# Side-chain replacements in a nanobody against a bacterial DUF465 protein

The nanobody (VHH) covered a largely helical surface of its target, a bacterial DUF465 domain-containing protein. On this surface, leucines lay among glutamates, lysines and uncharged polar residues. All structures and effects were computed, by comparing predicted interfaces, and none was measured.

Target sequence: MLGETHDILHEFPDLEGTIRKLRQEDTEFAGLMEKHDSLDDEIRNLEELNQPIDDLKMEELKKTRALLKDQIYQYLRDNK

Starting binder sequence: EVQLVESGGGLVQPGGSLRLSCAASGFTSIILSIAWFRQAPGKEREFVAESSFTGRITYGASVVGRFTMSRDDSKNTVYLQMNSLRAEDTAVYYCAADLPTVSGSRYDYWGQGTLVTVSS

Folding the sequences together gives this model.
Amino acid sequence: MLGETHDILHEFPDLEGTIRKLRQEDTEFAGLMEKHDSLDDEIRNLEELNQPIDDLKMEELKKTRALLKDQIYQYLRDNK
Amino acid sequence: EVQLVESGGGLVQPGGSLRLSCAASGFTSIILSIAWFRQAPGKEREFVAESSFTGRITYGASVVGRFTMSRDDSKNTVYLQMNSLRAEDTAVYYCAADLPTVSGSRYDYWGQGTLVTVSS
């Protein structure tokens, strides 16, 4: 599993089966996971490397990450 | 409006080289990544290469070691340098952009493609 999957599984460990099923069977869910994981990796890279980025743009990325996480949770709840 | 325009395709002999360009314009948000895909006649679309916002580059297994992706931020352009070309590389090559949206698939923005033909 990728490291980003650990963050979601840590918070909702009883959803591992649902996450695994949906990633294999539902292209929209897999896409949401890929978007979240890619964005999260980019944010972490920017923070770790202290690369210059406008504060408003960083805030935009972080808000988008939170909204993607909410959509993933809603998907998981609707498909338990 | 986001617009992606590929160029640089053409006819090349096996073992030859070709450089593709993808010019991006009309962005009002950060581009999370830009990727190259290709589709050969009768086959499914295949991932070729991707450059993330922070500059990380990932290659598909079939092209690693032969293709090099780069970008020029001053021109909002990404490049795909294709070396050691083979007949199997014949395809329409597409540029695609991933924006930080809250819904949809990962690559919602696509160019029209540029044809690469590798033939004697």

Residues are numbered sequentially along each chain, without an antibody numbering scheme. All three binding loops of the 120-residue binder (CDR1, CDR2 and CDR3) met the target. Each round made one or more replacements in the incumbent, the best design up to that point.

## Round 1: S29V

Binder S29, in CDR1, had no consistent contact with the target. With S29V present, the binder's hold was predicted to loosen, and the starting design was kept. The variant could not be placed reliably on the target, and the contacts offered no explanation.

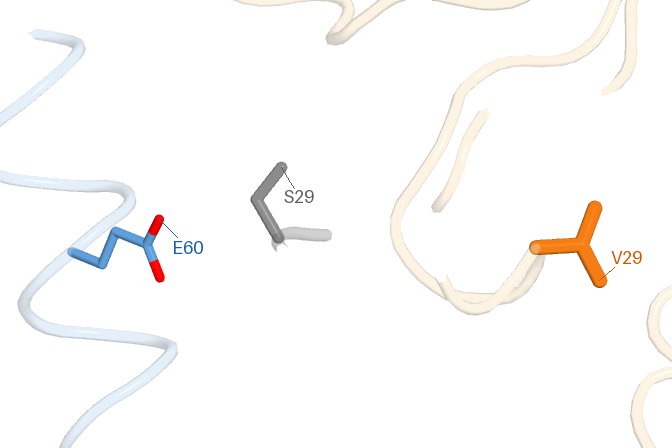
S29V overlaid on the earlier pose near target E60, with the old side chain in gray, the new one in orange and the target in blue. Here and below, any dashes link polar atoms that lie close in one sampled model; the text counts only contacts that most of the models share.

## Round 2: T54L

Binder T54, in CDR2, hydrogen-bonded to target E42 through both backbone and side chain, and packed against target E42 and L46. Predicted binding after T54L was worse than that of the incumbent, so threonine stayed. No dependable pose emerged. Leucine is larger and has no hydroxyl, so it may have fitted this partly polar site poorly.

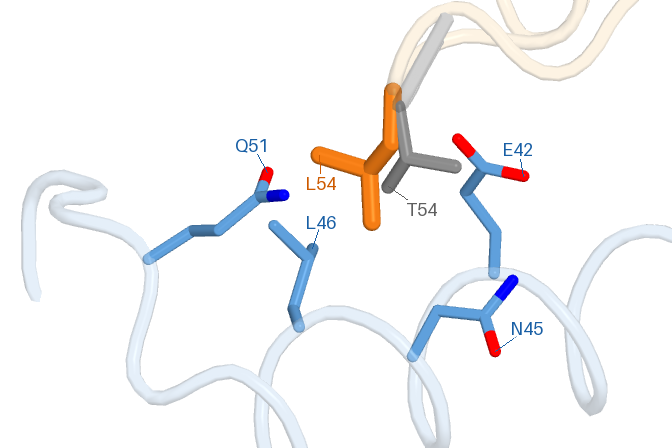
T54L overlaid on the earlier pose, with target E42, N45, L46 and Q51.

## Round 3: F53H

Binder F53, in CDR2, rested against target E42 and I53. Modelled binding under F53H was impaired, and the replacement was dropped. The variant's placement was uncertain, but a polar imidazole may have been a poor substitute for a nonpolar packing surface.

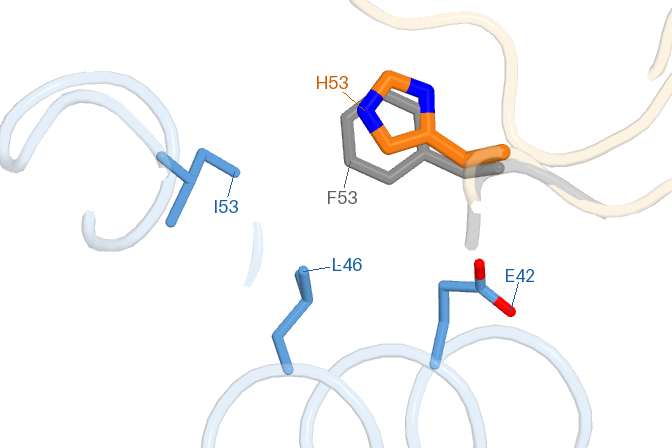
F53H overlaid on the earlier pose, with target E42, L46 and I53.

## Round 4: R106G

Binder R106, in CDR3, formed a hydrogen bond with target S38. The computed verdict on R106G was reduced binding, and arginine was retained. The variant had no well-defined pose. Removing the whole side chain probably cost contact surface and may have made the loop more flexible.

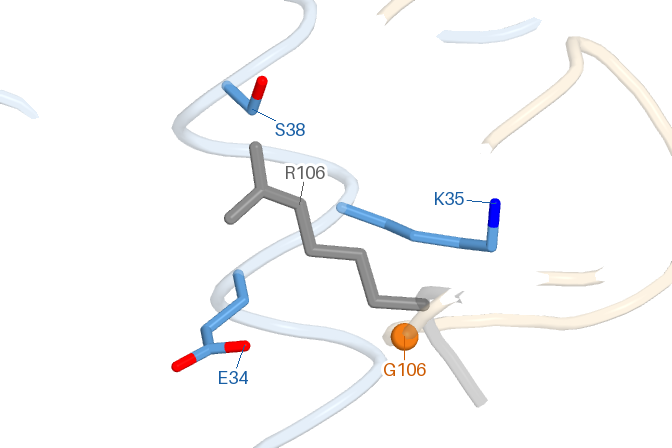
R106G overlaid on the earlier pose, with target E34, K35 and S38.

## Round 5: G104H

Binder G104, in CDR3, made no persistent contact with the target. The G104H variant's affinity was estimated to be far higher than that of the incumbent, which it replaced.

H104 hydrogen-bonded to the backbone of target E28 and packed against target L32 and Y75. Histidine offers both a flat ring and polar nitrogens, and the gain probably came from engaging a patch that glycine could not reach. Elsewhere, binder T54 gained packing on target N45 and binder V102 on target L68, while binder R106 lost its hydrogen bond to target S38.

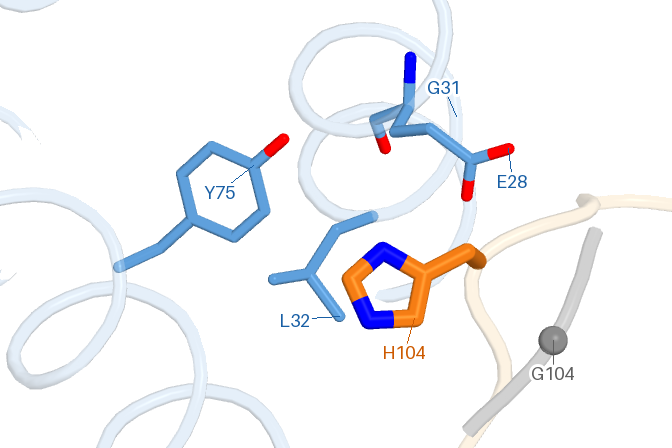
G104H with target E28, G31, L32 and Y75.

## Round 6: V102G

Binder V102, in CDR3, lay against target L67, L68 and Q71. After V102G, the predicted affinity was far lower, and valine stayed. The complex could not be modelled with confidence. Valine's branched, nonpolar side chain probably anchored the loop on the two target leucines.

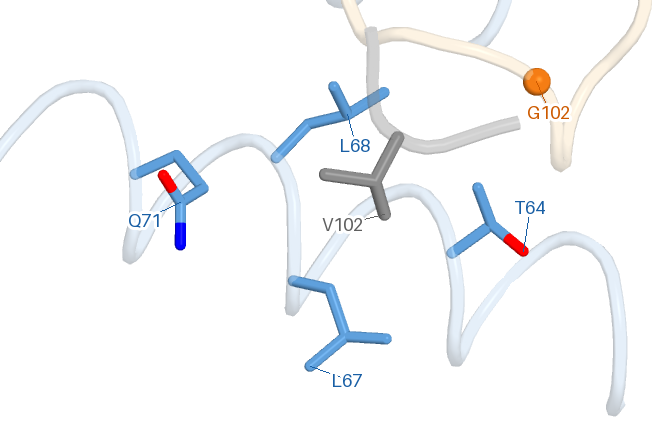
V102G overlaid on the earlier pose, with target T64, L67, L68 and Q71.

## Round 7: T101S/D108E

Both of these CDR3 residues engaged target K35, T101 through a hydrogen bond and D108 through a salt bridge. With T101S/D108E present, the binder's hold was expected to loosen, and neither replacement was kept.

S101 only grazed target K35, T64 and L68, and E108 had no stable contact, although binder H104 gained packing on target E28. Two conservative replacements had thus removed both links to the lysine. That probably explained the decline, but their separate effects were unknown.

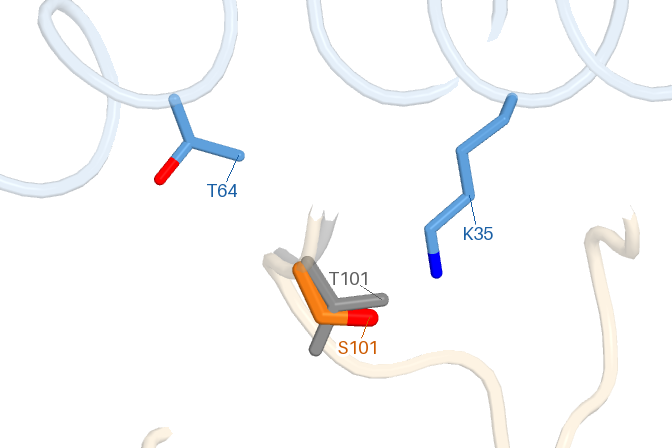
T101S with target K35 and T64.

## Round 8: P100N

Binder P100, in CDR3, packed against target L61. Predicted binding after P100N was better than that of the incumbent, and the replacement was carried forward.

N100 packed on target L61 and T64, and hydrogen-bonded to T64 and to the backbone of target E60. The amide apparently added polar anchoring without giving up proline's packing partner. Binder I30 gained contact with target L61, and binder T54 exchanged packing on target N45 for a hydrogen bond. Binder L32 lost its packing on target E42, and binder T101 its hydrogen bond to target K35.

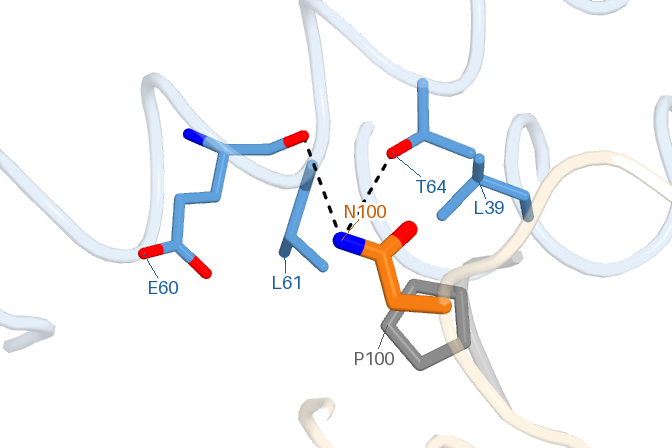
P100N with target L39, E60, L61 and T64.

## Round 9: R106N

Binder R106 now packed on target E34 and S38, formed a salt bridge with E34, and bonded through its backbone to target K35. Modelled binding under R106N was severely impaired, leaving the incumbent in place.

N106 merely brushed target G31, E34 and K35, probably because it lacked arginine's reach and charge. Binder T101 gained a backbone bond to target K35, but other CDR3 contacts disappeared: D98's hydrogen bond to target S38, V102's packing on target Q71 and H104's bond to the target E28 backbone.

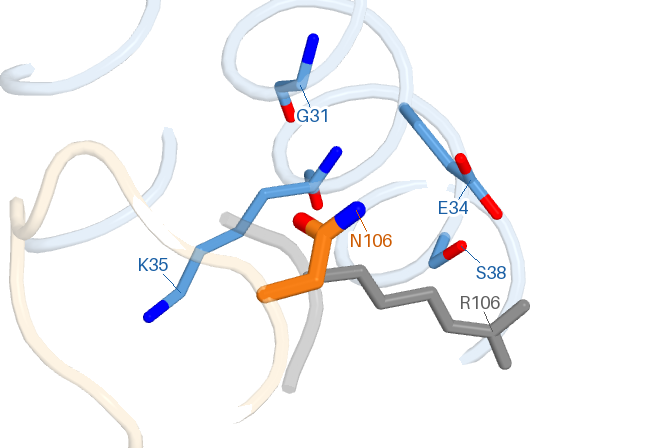
R106N with target G31, E34, K35 and S38.

## Round 10: T54G/R106Y

Binder T54 hydrogen-bonded to target E42 and N45 and packed on E42 and L46, while binder R106 engaged target E34, K35 and S38. The computed verdict on T54G/R106Y was greatly reduced binding, and the pair was discarded.

G54 made only a backbone bond to target E42. Y106 packed on target E34 and S38 and hydrogen-bonded to S38, but could form no salt bridge. Binder F53 gained packing on target L61, whereas binder H104 lost its bond to the target E28 backbone and its packing on target Y75. Either replacement could have driven the decline.

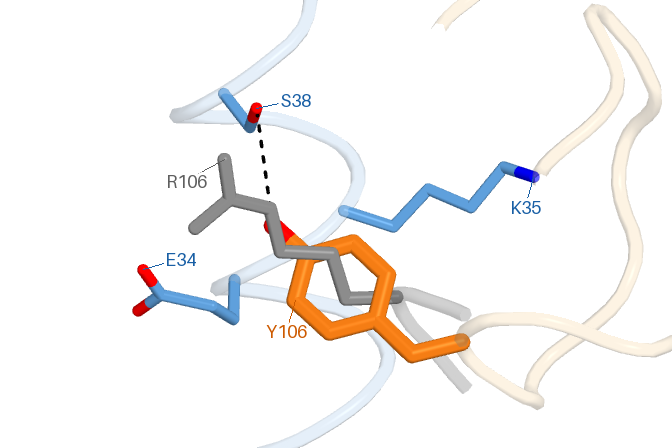
R106Y with target E34, K35 and S38.

## Round 11: L32F/T54V

Binder L32, in CDR1, packed against target L39, and binder T54 contacted target E42, N45 and L46. The L32F/T54V variant's affinity was estimated to be far lower than that of the incumbent, which was retained. No trustworthy pose was obtained. Phenylalanine may have crowded target L39, or valine may have suffered from lacking threonine's hydroxyl.

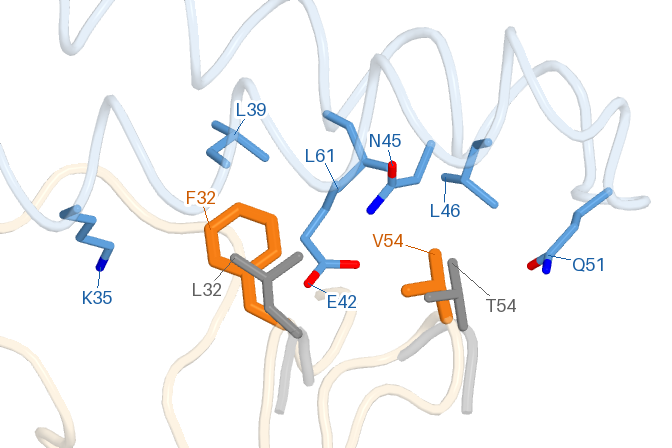
T54V and L32F, with target residues including L39, E42, N45 and L46.

## Round 12: F53L/D98E/L99V

Binder F53 now packed on target L46 and I53. In CDR3, D98 formed a salt bridge with target K35 and a hydrogen bond with target S38, and L99 bonded to the same lysine through its backbone. After F53L/D98E/L99V, the predicted affinity was higher, and all three replacements entered the incumbent.

L53 packed on target E42 and made a backbone bond to it. E98 kept the bond to target S38 without the salt bridge, and V99 kept the backbone bond. Binder T54 gained packing on target L49 but lost its side-chain bonds to target E42 and N45, while binder R106 regained its bond to target S38. These mixed changes did not identify which replacement helped.

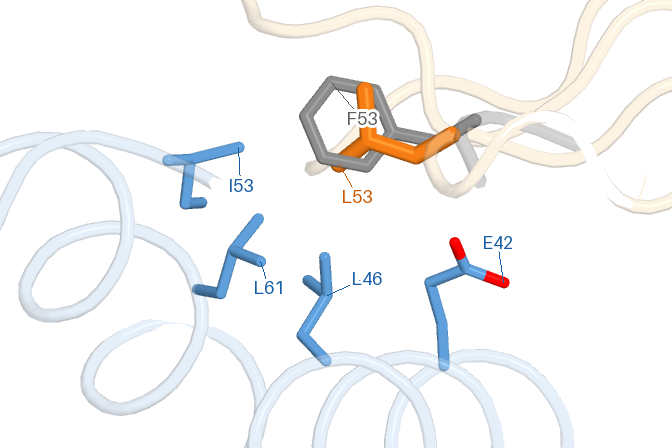
F53L with target E42, L46, I53 and L61.

## Round 13: L53D/S105Y

Binder L53 engaged target E42 through packing and a backbone bond, while S105, in CDR3, only skimmed target G31 and K35. With L53D/S105Y present, the binder's hold was predicted to loosen sharply, and both replacements were dropped. The binding pose was unresolved. Aspartate may have been repelled by target E42, though the bulky tyrosine could also have contributed.

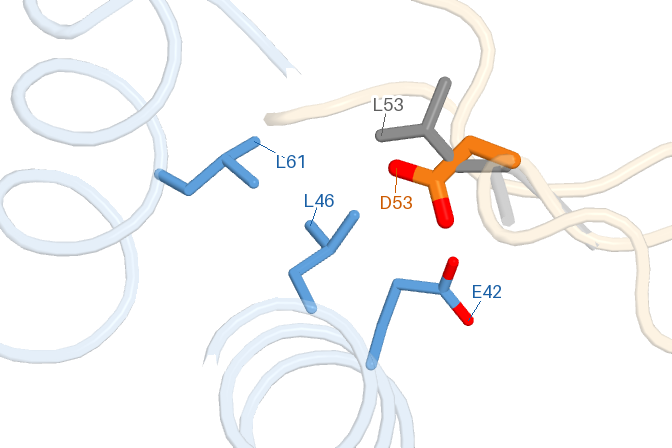
L53D overlaid on the earlier pose, with target E42, L46 and L61.

## Round 14: L53V/V99L/N100T

Binder L53 contacted target E42, binder V99 bonded through its backbone to target K35, and binder N100 engaged target E60, L61 and T64. Predicted binding after L53V/V99L/N100T was far worse than that of the incumbent, which stood.

No reliable arrangement was found. Leucine at binder position 99 had served in earlier incumbents, making the other two replacements the likelier causes. Threonine may have been too short to reproduce asparagine's hydrogen bonds.

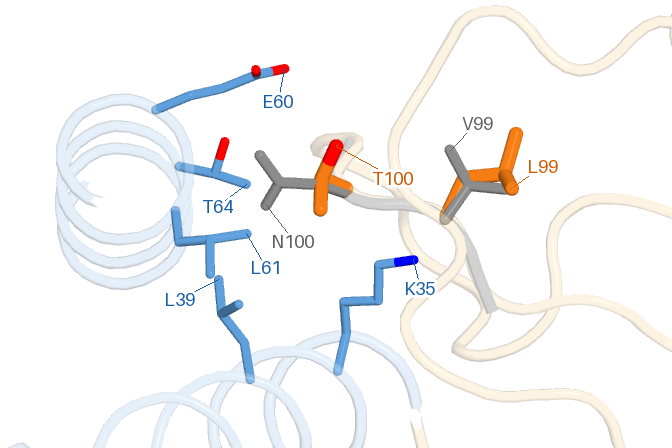
N100T and V99L with target K35, L39, E60, L61 and T64.

## Round 15: T54R/N100D

Binder T54 made a backbone bond to target E42 and packed on target N45, L46 and L49. Binder N100 hydrogen-bonded to target T64 and the E60 backbone. Modelled binding under T54R/N100D was strongly impaired, and neither replacement was adopted.

The variant could not be positioned with confidence. Aspartate cannot donate a hydrogen bond as asparagine does and would bring negative charge near target E60, while arginine may have been too large for threonine's site.

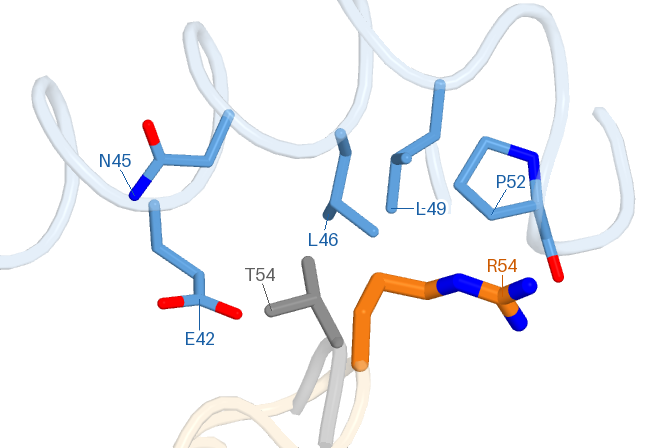
T54R overlaid on the earlier pose, with target E42, N45, L46, L49 and P52.

## Round 16: V99W

Binder V99 met the target through a backbone hydrogen bond to K35. The V99W variant's affinity was estimated to be lower than that of the incumbent, so valine remained. W99 preserved that bond, but binder H104 lost its bond to the target E28 backbone. The large indole added no contact and may have shifted the loop.

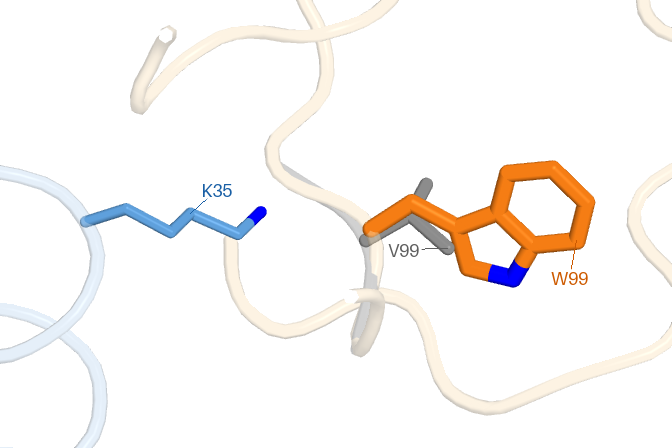
V99W with target K35.

## Round 17: V99Y/N100V/D108Q

Binder V99 and D108 held target K35 by a backbone bond and a salt bridge, respectively, and binder N100 engaged target E60, L61 and T64. After V99Y/N100V/D108Q, the computed affinity was far lower, and the incumbent was unchanged.

Y99 kept the backbone bond, V100 packed on target L61 and T64 without hydrogen bonds, and Q108 scarcely reached target K35. Binder R106 also lost its backbone bond to that lysine. These polar losses probably outweighed a new salt bridge from binder E98 to target K35 and new contacts from binder L32 and T54 to target E42.

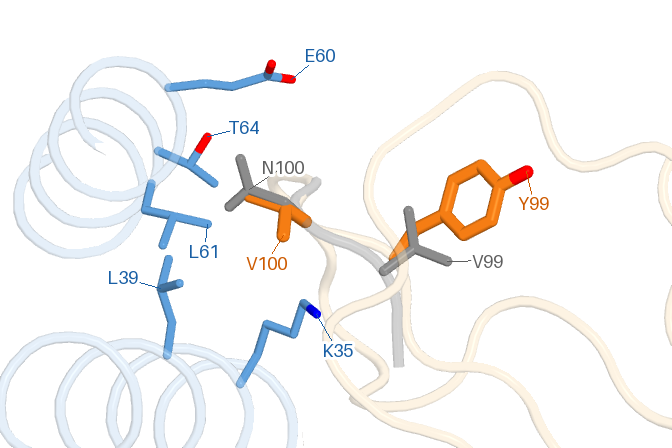
N100V and V99Y with target K35, L39, E60, L61 and T64.

## Round 18: E98N/S105Q

Binder E98 hydrogen-bonded to target S38, and binder S105 made only glancing contact with target G31 and K35. The computed verdict on E98N/S105Q was improved binding, and the variant became the incumbent.

N98 hydrogen-bonded to both target K35 and S38, while Q105 remained peripheral. Binder H104 now bonded to the side chain of target E28 instead of its backbone, and binder R106 lost its hydrogen bonds to target K35 and S38. The short amide at position 98 may have suited its two polar partners, but neither replacement was tested alone.

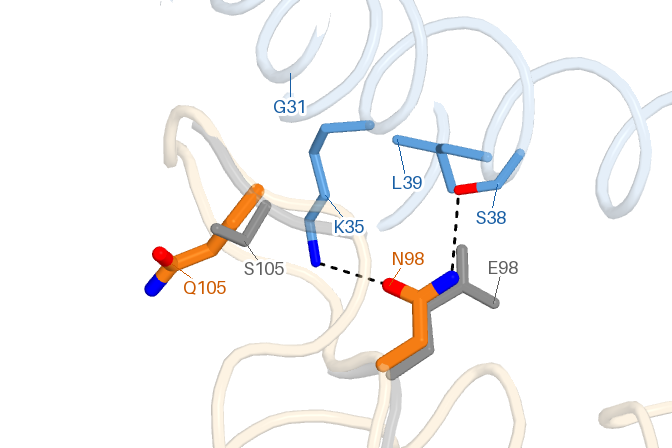
E98N and S105Q with target G31, K35, S38 and L39.

## Round 19: L32F/N98Y/V102S

Binder L32 packed on target L39, binder N98 bonded to target K35 and S38, and binder V102 rested on target L67, L68 and Q71. With L32F/N98Y/V102S present, the binder's hold was predicted to loosen greatly, and the variant was set aside.

It yielded no convincing pose. Serine probably weakened the nonpolar packing at position 102, in line with V102G, although either new aromatic ring could also have caused crowding.

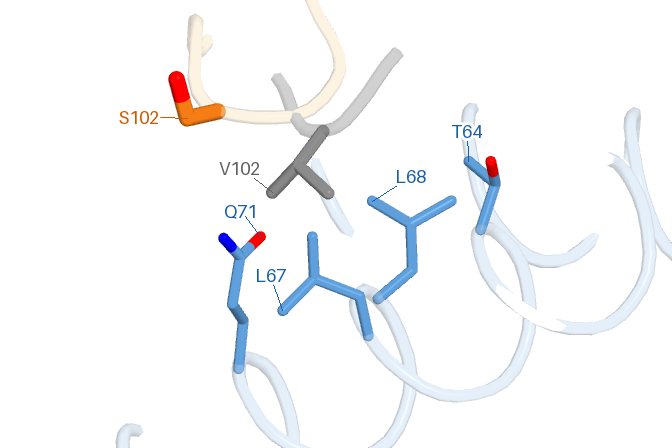
V102S with target T64, L67, L68 and Q71.

## The final design

The best design was the round 18 variant, which carried F53L/D98N/L99V/P100N/G104H/S105Q relative to the start. It was predicted to bind far better than the starting design, and its interface was modelled with confidence.

Final binder sequence: EVQLVESGGGLVQPGGSLRLSCAASGFTSIILSIAWFRQAPGKEREFVAESSLTGRITYGASVVGRFTMSRDDSKNTVYLQMNSLRAEDTAVYYCAANVNTVSHQRYDYWGQGTLVTVSS

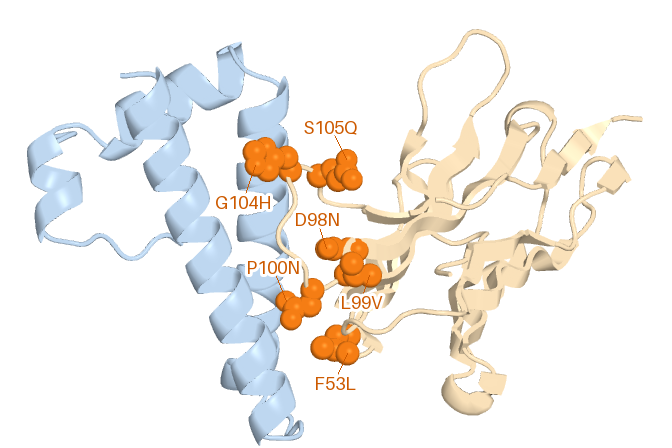
The whole final complex, with the target in pale blue, the binder in pale orange and the side chains that differ from the start as orange spheres.

## What the predictions favored

CDR3 carried most of the modelled interface. The best-supported choices, each backed by a single replacement, were histidine at binder position 104 against target E28, L32, Q71 and Y75, asparagine at 100 against target E60, L61 and T64, and valine at 102 against target L67, L68 and Q71. Together they paired packing on target leucines with hydrogen bonds to nearby polar groups.

Around target K35 and S38, the favored design had asparagine at binder position 98 and a salt-bridging aspartate at 108, though both positions were varied only in combinations. Binder position 99 bonded through its backbone, and valine fared better there than tryptophan. Arginine at 106 outperformed every alternative tried, even though its contacts varied and came down to packing on target S38 in the final design.

In the other loops, the predictions favored a nonpolar residue at binder position 53 and threonine at 54, beside target E42 and L46. Binder L32 was retained against target L39, and binder I30, never varied, packed on target K57, E60 and L61.

The predictions argued against cutting contact residues back to glycine, putting histidine or aspartate at binder position 53, enlarging position 54, or placing valine at 29. Variants with phenylalanine at 32, or with threonine, aspartate or valine at 100, also fared much worse, although always alongside other replacements.